The surface this binder covers on its target, a bacterial amidohydrolase family protein, is a largely hydrophobic stretch of strands and loops bordered by helices. The 70-residue minibinder meets it mainly with two strands and its second helix.

Target sequence: SISNDVIKDITAPYKELIGIASVDPQTKGIAQTFEEIYRATQTLGLKGINVEPTFGRPAVSFDDKDFLHVYDLCQSLKIPLFIMTGPTTPNLEHTNPAAIGRIAREFPNLKIVVCHGCYPYVNEMIGVAFRDENVFVVPDMYIFQAGSKLFVEAANGFFKDQLLFGTSYPFRPMKQTIEDFLNLGFKDEILDNLFYKNAKRVLNL

Starting binder: KKKRKVFIFIPAASVDGDATDEEIAARAAAGDPSVRKWFNVVALLDSEDGDDEEDDEKIKFIENILRRAV

Here is the predicted structure of the unmutated complex.
Amino acid sequence: SISNDVIKDITAPYKELIGIASVDPQTKGIAQTFEEIYRATQTLGLKGINVEPTFGRPAVSFDDKDFLHVYDLCQSLKIPLFIMTGPTTPNLEHTNPAAIGRIAREFPNLKIVVCHGCYPYVNEMIGVAFRDENVFVVPDMYIFQAGSKLFVEAANGFFKDQLLFGTSYPFRPMKQTIEDFLNLGFKDEILDNLFYKNAKRVLNL
Amino acid sequence: KKKRKVFIFIPAASVDGDATDEEIAARAAAGDPSVRKWFNVVALLDSEDGDDEEDDEKIKFIENILRRAV
Repeated sequence: SISNDVIKDITAPYKELIGIASVDPQTKGIAQTFEEIYRATQTLGLKGINVEPTFGRPAVSFDDKDFLHVYDLCQSLKIPLFIMTGPTTPNLEHTNPAAIGRIAREFPNLKIVVCHGCYPYVNEMIGVAFRDENVFVVPDMYIFQAGSKLFVEAANGFFKDQLLFGTSYPFRPMKQTIEDFLNLGFKDEILDNLFYKNAKRVLNL
Repeated sequence: KKKRKVFIFIPAASVDGDATDEEIAARAAAGDPSVRKWFNVVALLDSEDGDDEEDDEKIKFIENILRRAV
């Protein structure tokens, strides 16, 4: 992945951009990973920590023991955690959101952003979000895929406070994605939650 | 009147997780399109007074930054 210094250099000049750091305890061990979390969030000013356990070498479950230490620190520092998920994981069973649910309950004060929404486990992802209010889901480009209309149905109810808008640019252009998202059938009264309020809360802005 | 402020989550996956930063920089400098490292960013689209043209310009600007970053 791209270094956190490069992420800072790309994003810091532009108030429109909020950079999210990445760490990987499988490559540098836990002590160096902790040093990087502190450096990325306190020195570089990045606003979250991303991990990709199911894309690692080896690919492991979201709640693998090496990663639990990362989650504990993020909770203690009040830094939102981003977890990369999705159907391209080497072992499809790893993107089952059951492990997200375990993390959410182990770390109830940690805000967890589920990138790609654990697609294709849509119904299961909604169930985890129902149980765990600290779980936020950004299906991004996968909201337009088969089965993902369940996210829309849920958002017109309880899920309105836990769905985040995303595009996965460059895979989808931002303007067209905004327009297509607006045509998915969300109630007008929740659109501000989906586009703004939920993200503001997650990012501590 | 109302133009909505929009946070746009842009999750990314690593394109080449085994390459060093130096290797990726060298390939990117050579214009090799197969070398794309992805990163996570959140963009804020916040225009005054609901100016659609300002929103379009900001979107193009942000996409330009992201396209050039890797």

Every structure, gain, loss and tie described here is computed rather than measured. Each variant builds on the best design so far, called the working design. Changed residues are always the binder's, and the residues they touch are the target's.

Problem: K37 in the second strand grazes target S1 and I2, while I62 in the second helix rests on E16 and M174. Are K37R and I62V likely to hurt the interaction?

Solution: Yes, they likely hurt it, so the starting design stays. R37 reaches target M84, H116 and F171, hydrogen bonding to H116, while V62 trades E16 for L17. These contacts do not explain the loss.

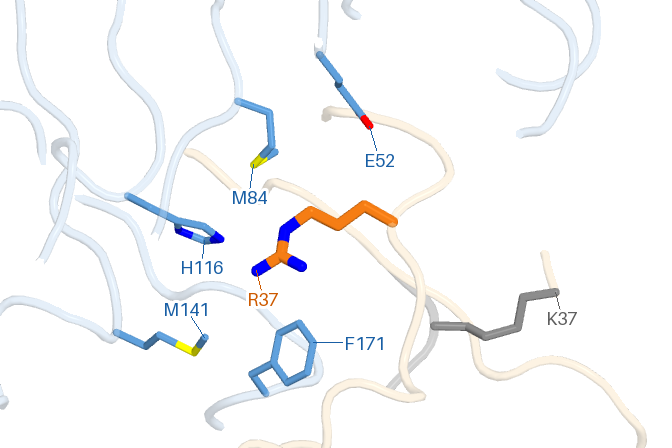
K37R near target M84, H116 and F171, with the old side chain gray, the new one orange and target residues blue. These views use one predicted model apiece and draw its polar contacts as dashes; some don't hold up in repeat predictions, and the text doesn't count them.

Problem: I8 in the first strand lies against target F165, T167 and M174, and D21 in the first helix brushes S3. Do I8K and D21N reduce affinity?

Solution: Yes, predicted affinity falls, and both are dropped. No reliable pose emerges. Burying lysine's charge among hydrophobic neighbours is a plausible cost, though D21N may contribute.

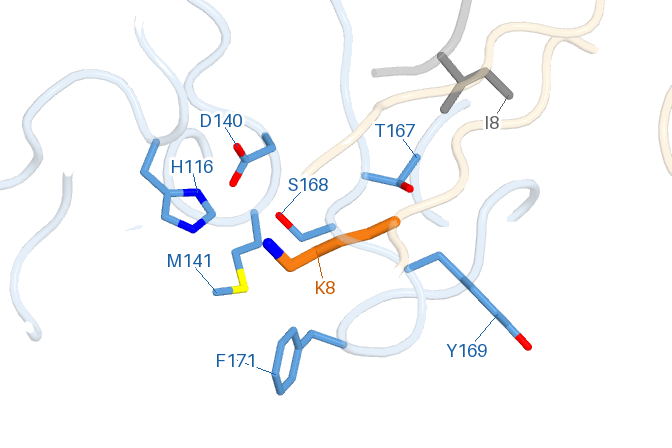
I8K near target T167, S168 and Y169.

Problem: First-strand F7 contacts target I18, Y196, A199, K200 and L205, and helical I59 contacts M174 and K175. If the budget covers only improvements, does F7W with I59E qualify?

Solution: It doesn't; predicted binding goes down. W7 keeps its backbone hydrogen bond to target F195 but loses K200. E59 adds a hydrogen bond to the M174 backbone, yet binder D56 stops packing against K175. A bulkier ring or a partly buried charge could be responsible.

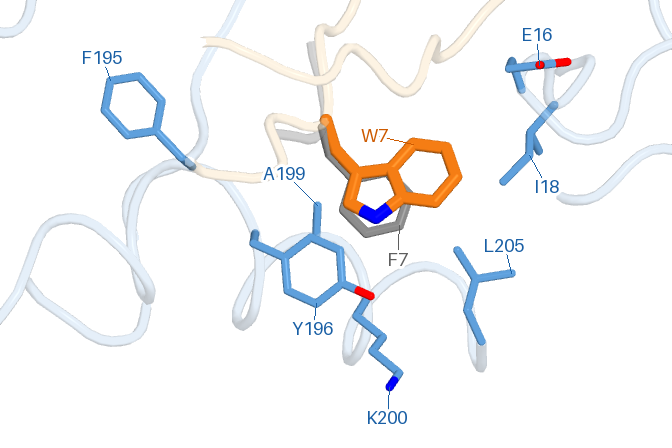
F7W among target I18, Y196, A199 and L205.

Problem: Second-strand A43 skims target E16 and L17, and loop residue G50 has no steady partner. Could A43K and G50L hurt the interaction?

Solution: No, they should help, and both enter the working design. K43 lies against target I18 and makes a backbone hydrogen bond with E16. L50 meets I178 and forms a backbone hydrogen bond to K175. Either the strand pairing or the hydrophobic anchor for the loop may supply the gain.

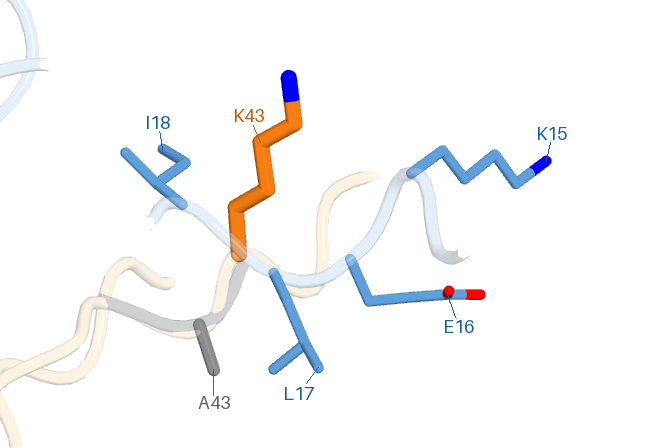
A43K beside target E16, L17 and I18.

Problem: Second-strand L45 makes no lasting contact, and I62 sits against target E16 and M174. Do L45I and I62F lower affinity?

Solution: Yes, modelled affinity drops sharply, and neither is kept. I45 grazes target I178, while F62 touches Y14, E16 and L17 but leaves M174. The ring may be too large for the space isoleucine fills.

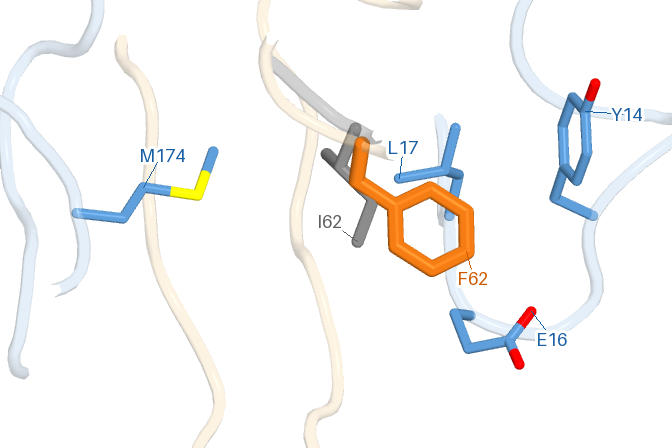
I62F with target Y14, E16, L17 and M174.

Problem: In the working design, second-strand F39 nestles among target I20, F82, M84 and C115, its backbone paired with I20. Helical I65 touches Y14. Does F39Y with I65W earn a place as an improvement?

Solution: It doesn't; computed binding is far weaker. The binder cannot be placed with confidence, so any reason is tentative: tyrosine's hydroxyl may suit the hydrophobic pocket poorly, or tryptophan may crowd the helix.

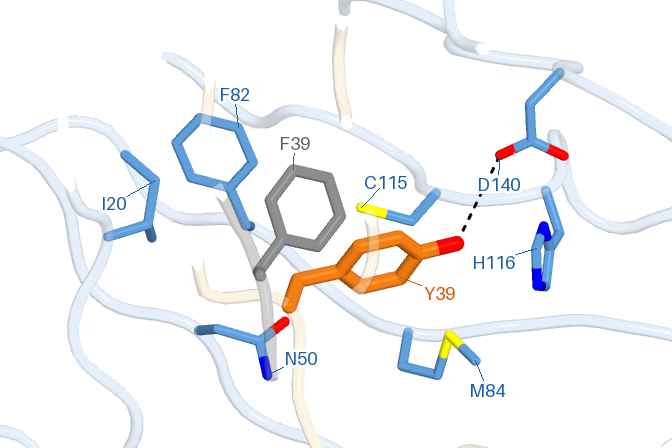
F39Y among target I20, F82, M84 and C115.

Problem: F39 occupies that same pocket, and L50 holds the loop against target K175 and I178. Would you expect F39L and L50F to hurt?

Solution: Yes, they likely hurt a great deal and are discarded. There is no dependable pose to inspect. Leucine may underfill the pocket, or a rigid ring may fit the loop badly.

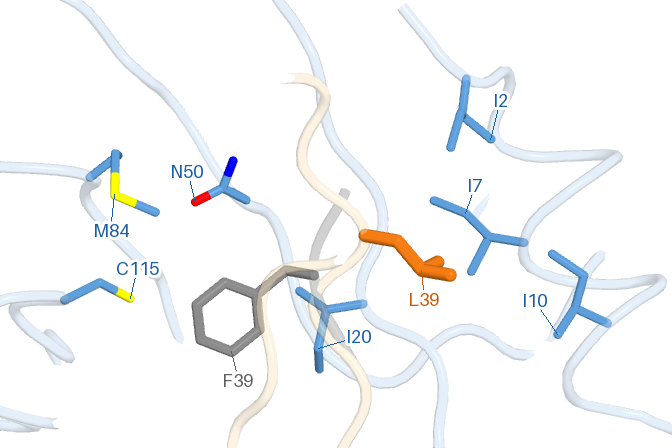
F39L with target I20, M84 and C115.

Problem: First-strand R4 lies along target L191 and F195 and forms a salt bridge with D192. Second-strand V42 lightly touches E16, L17 and M174. Do R4M and V42K reduce affinity?

Solution: Yes, the predicted loss is large, and the working design stands. The pose is uncertain, but methionine cannot keep the salt bridge, and lysine may bring a charge too near hydrophobic side chains.

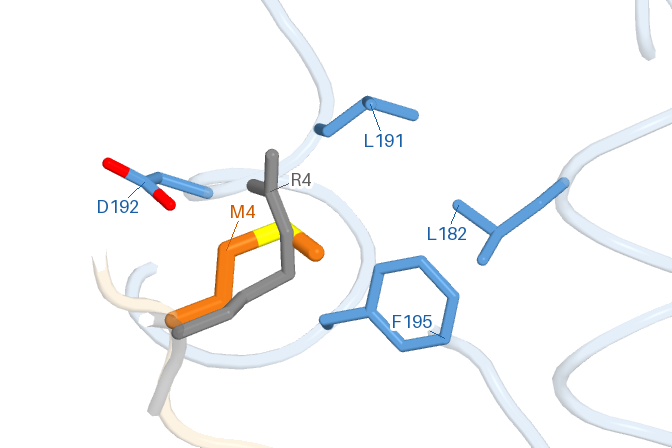
R4M near target L191, D192 and F195.

Problem: First-strand F9 sits among target F82, V138, L164, A199 and L203, its backbone bonded to F165 and T167. Helical E63 touches and hydrogen bonds with Y169 and M174. Is F9Y with E63R worth paying for?

Solution: It isn't; expected binding falls steeply, with no trustworthy pose. A buried hydroxyl could be costly, as could replacing a hydrogen bond acceptor with positively charged arginine.

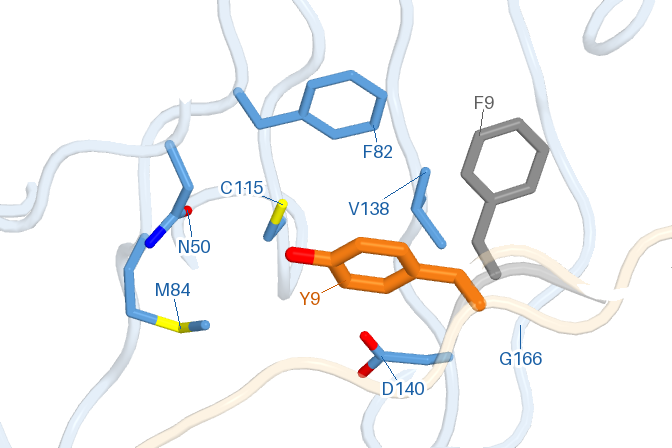
F9Y near target F82, V138 and G166.

Problem: First-strand I10 contacts target Y169 and M174, while second-strand D46 has no regular partner. Are I10V and D46L likely to harm the interaction?

Solution: No, they should help greatly, and both are carried forward. V10 keeps only target Y169, and L46 just reaches I178. Binder L50 gains packing against K175, and binder I62 against L17. Trimming a side chain or removing a charge may let the binder settle better, but such modest contact differences hardly explain so large a gain.

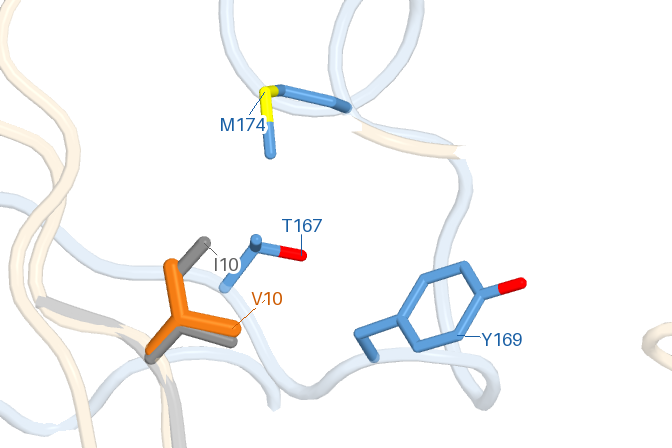
I10V beside target T167, Y169 and M174.

Problem: F7 now contacts target Y196, A199, L203 and L205, and A69 in the binder's tail grazes V6 and I10. Do F7Y and A69L reduce affinity?

Solution: No, predicted affinity stays about level, and neither is adopted. Y7 keeps the same partners, and L69 rests on target I2 and I10. The site seems to tolerate a hydroxyl, although opposing effects could cancel.

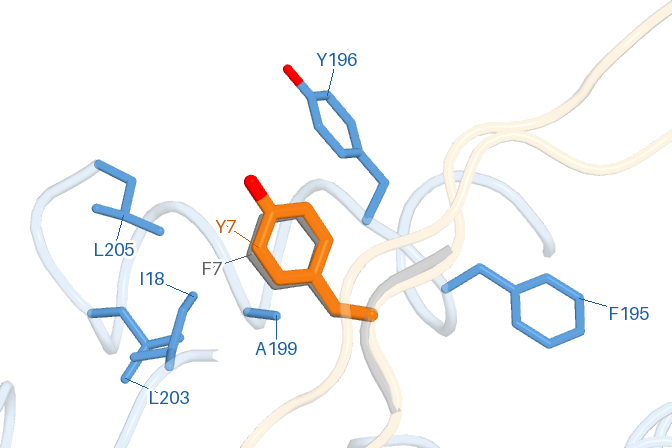
F7Y among target Y196, A199, L203 and L205.

Problem: K43 pairs its backbone with target E16, and loop residue E48 brushes L182. Does K43R with E48K qualify as an improvement?

Solution: It doesn't; computed binding is essentially flat. R43 keeps the pairing, adds a hydrogen bond to the target K15 backbone and lies against E16 and I18. K48 still only brushes L182. Arginine's new contacts may merely repay the cost of holding a flexible side chain still.

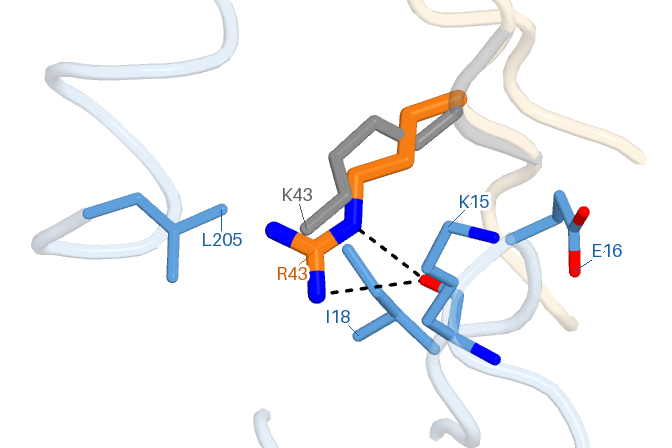
K43R beside target K15, E16 and I18.

Problem: F39 contacts target I20, F82 and C115, and V42 skims E16, L17 and M174. Might F39M and V42Y hurt the interaction?

Solution: Yes, they likely hurt it badly, and both are rejected. M39 reaches the same residues but loses the backbone bond to target I20, while Y42 presses on L17 and M174. The pocket may prefer a rigid ring, or tyrosine's bulk may displace the strand.

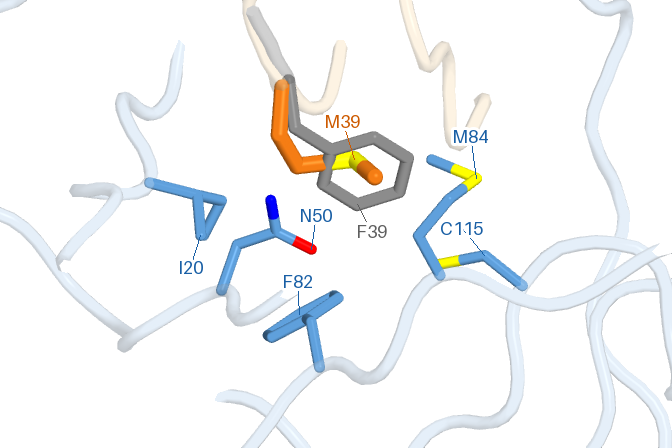
F39M among target I20, F82 and C115.

Problem: E48 lightly touches target L182, and helical L66 leans on Y169. Do E48I and L66Y weaken affinity?

Solution: Yes, modelled affinity is much lower, so neither stays. I48 grazes target I178 and Y66 still meets Y169, but the pose shifts, and binder P11 loses H116 and its backbone bond with Y169. The larger ring may disturb the first strand's fit.

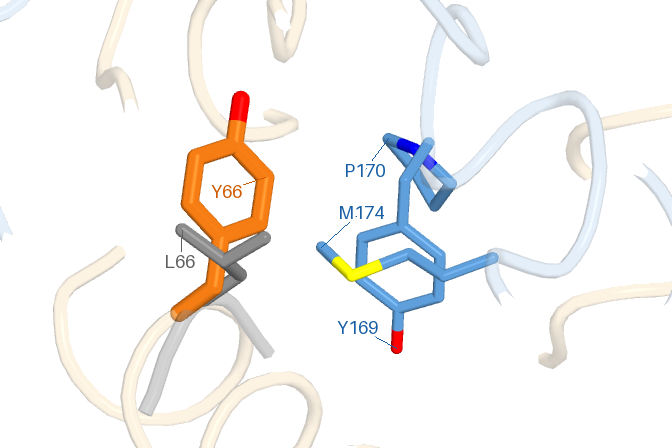
L66Y near target Y169, P170 and M174.

Problem: V42 sits loosely by target E16, L17 and M174, and L66 against Y169. Does V42N with L66W merit a budget reserved for gains?

Solution: It doesn't; predicted binding drops heavily. N42 contacts target L17 and W66 keeps Y169, but binder P11 loses the same contacts again. The repetition suggests aromatic crowding at position 66, though neither variant isolates it.

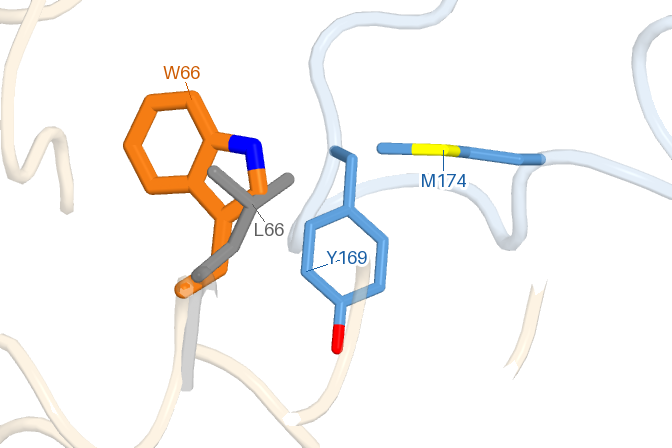
L66W beside target Y169 and M174.

Problem: R4 rests on target F195, and I8 fits against F165, G166 and M174. Are R4G and I8W likely to hurt?

Solution: Yes, severe harm is predicted, and both are set aside. No convincing pose is found. Glycine removes packing and may loosen the strand, while tryptophan may overfill its site.

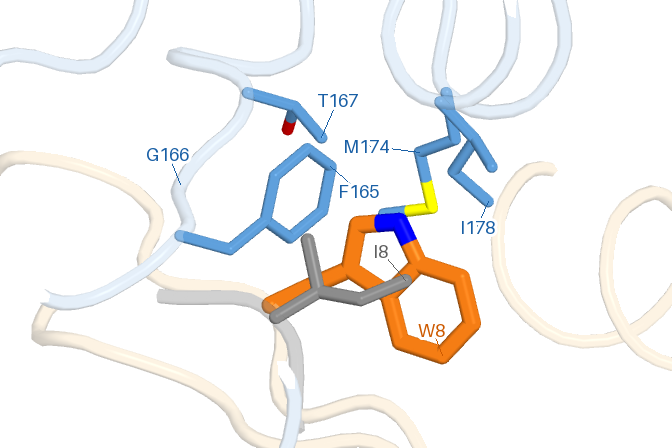
I8W among target F165, G166 and M174.

Problem: First-strand A13 makes a backbone hydrogen bond with target Y169, and second-strand N40 grazes L17, I18 and I20. Do A13V and N40V reduce affinity?

Solution: No, they raise predicted affinity and join the working design. V13 keeps the bond and adds contact with target P170 and F171, while V40 settles against L17. Valine favors strands and offers a compact hydrophobic surface, which could help at either position.

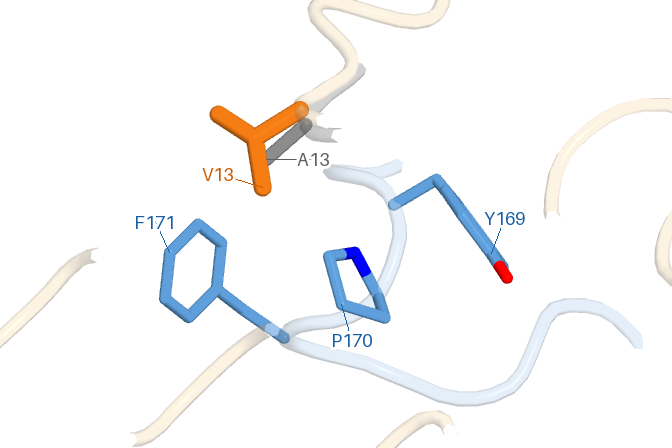
A13V beside target Y169, P170 and F171.

The best design overall carries I10V, A13V, N40V, A43K, D46L and G50L. It is predicted to bind far better than the start, with a confidently modelled interface.

Final binder: KKKRKVFIFVPAVSVDGDATDEEIAARAAAGDPSVRKWFVVVKLLLSEDLDDEEDDEKIKFIENILRRAV

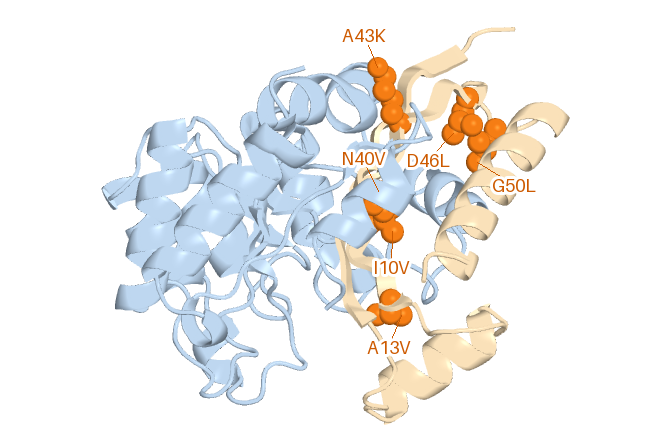
The final complex, with the target pale blue, the binder pale orange and side chains that differ from the start as orange spheres.

The predictions favor a binder whose strands hydrogen bond to the target's backbone while presenting closely fitted hydrophobic side chains. In the first strand, that means a ring at position 7, phenylalanine at 9 and aliphatic residues at 8, 10 and 13. In the second, F39 fills the pocket by target I20, F82 and C115, valines at 40 and 42 meet target L17, and lysine or arginine serves at 43. Leucines at binder positions 46 and 50 accompany gains, and the second helix does best with aliphatic I59, I62, I65 and L66, alongside E63 bonding to the target M174 backbone.

Because the changes come in pairs, individual preferences remain inferences. With that caution, the predictions favor avoiding charge at binder positions 8 and 42, hydroxyls on the rings at 9 and 39, nonaromatic replacements for F39, and bulky aromatics at 8, 42, 62, 65 and 66.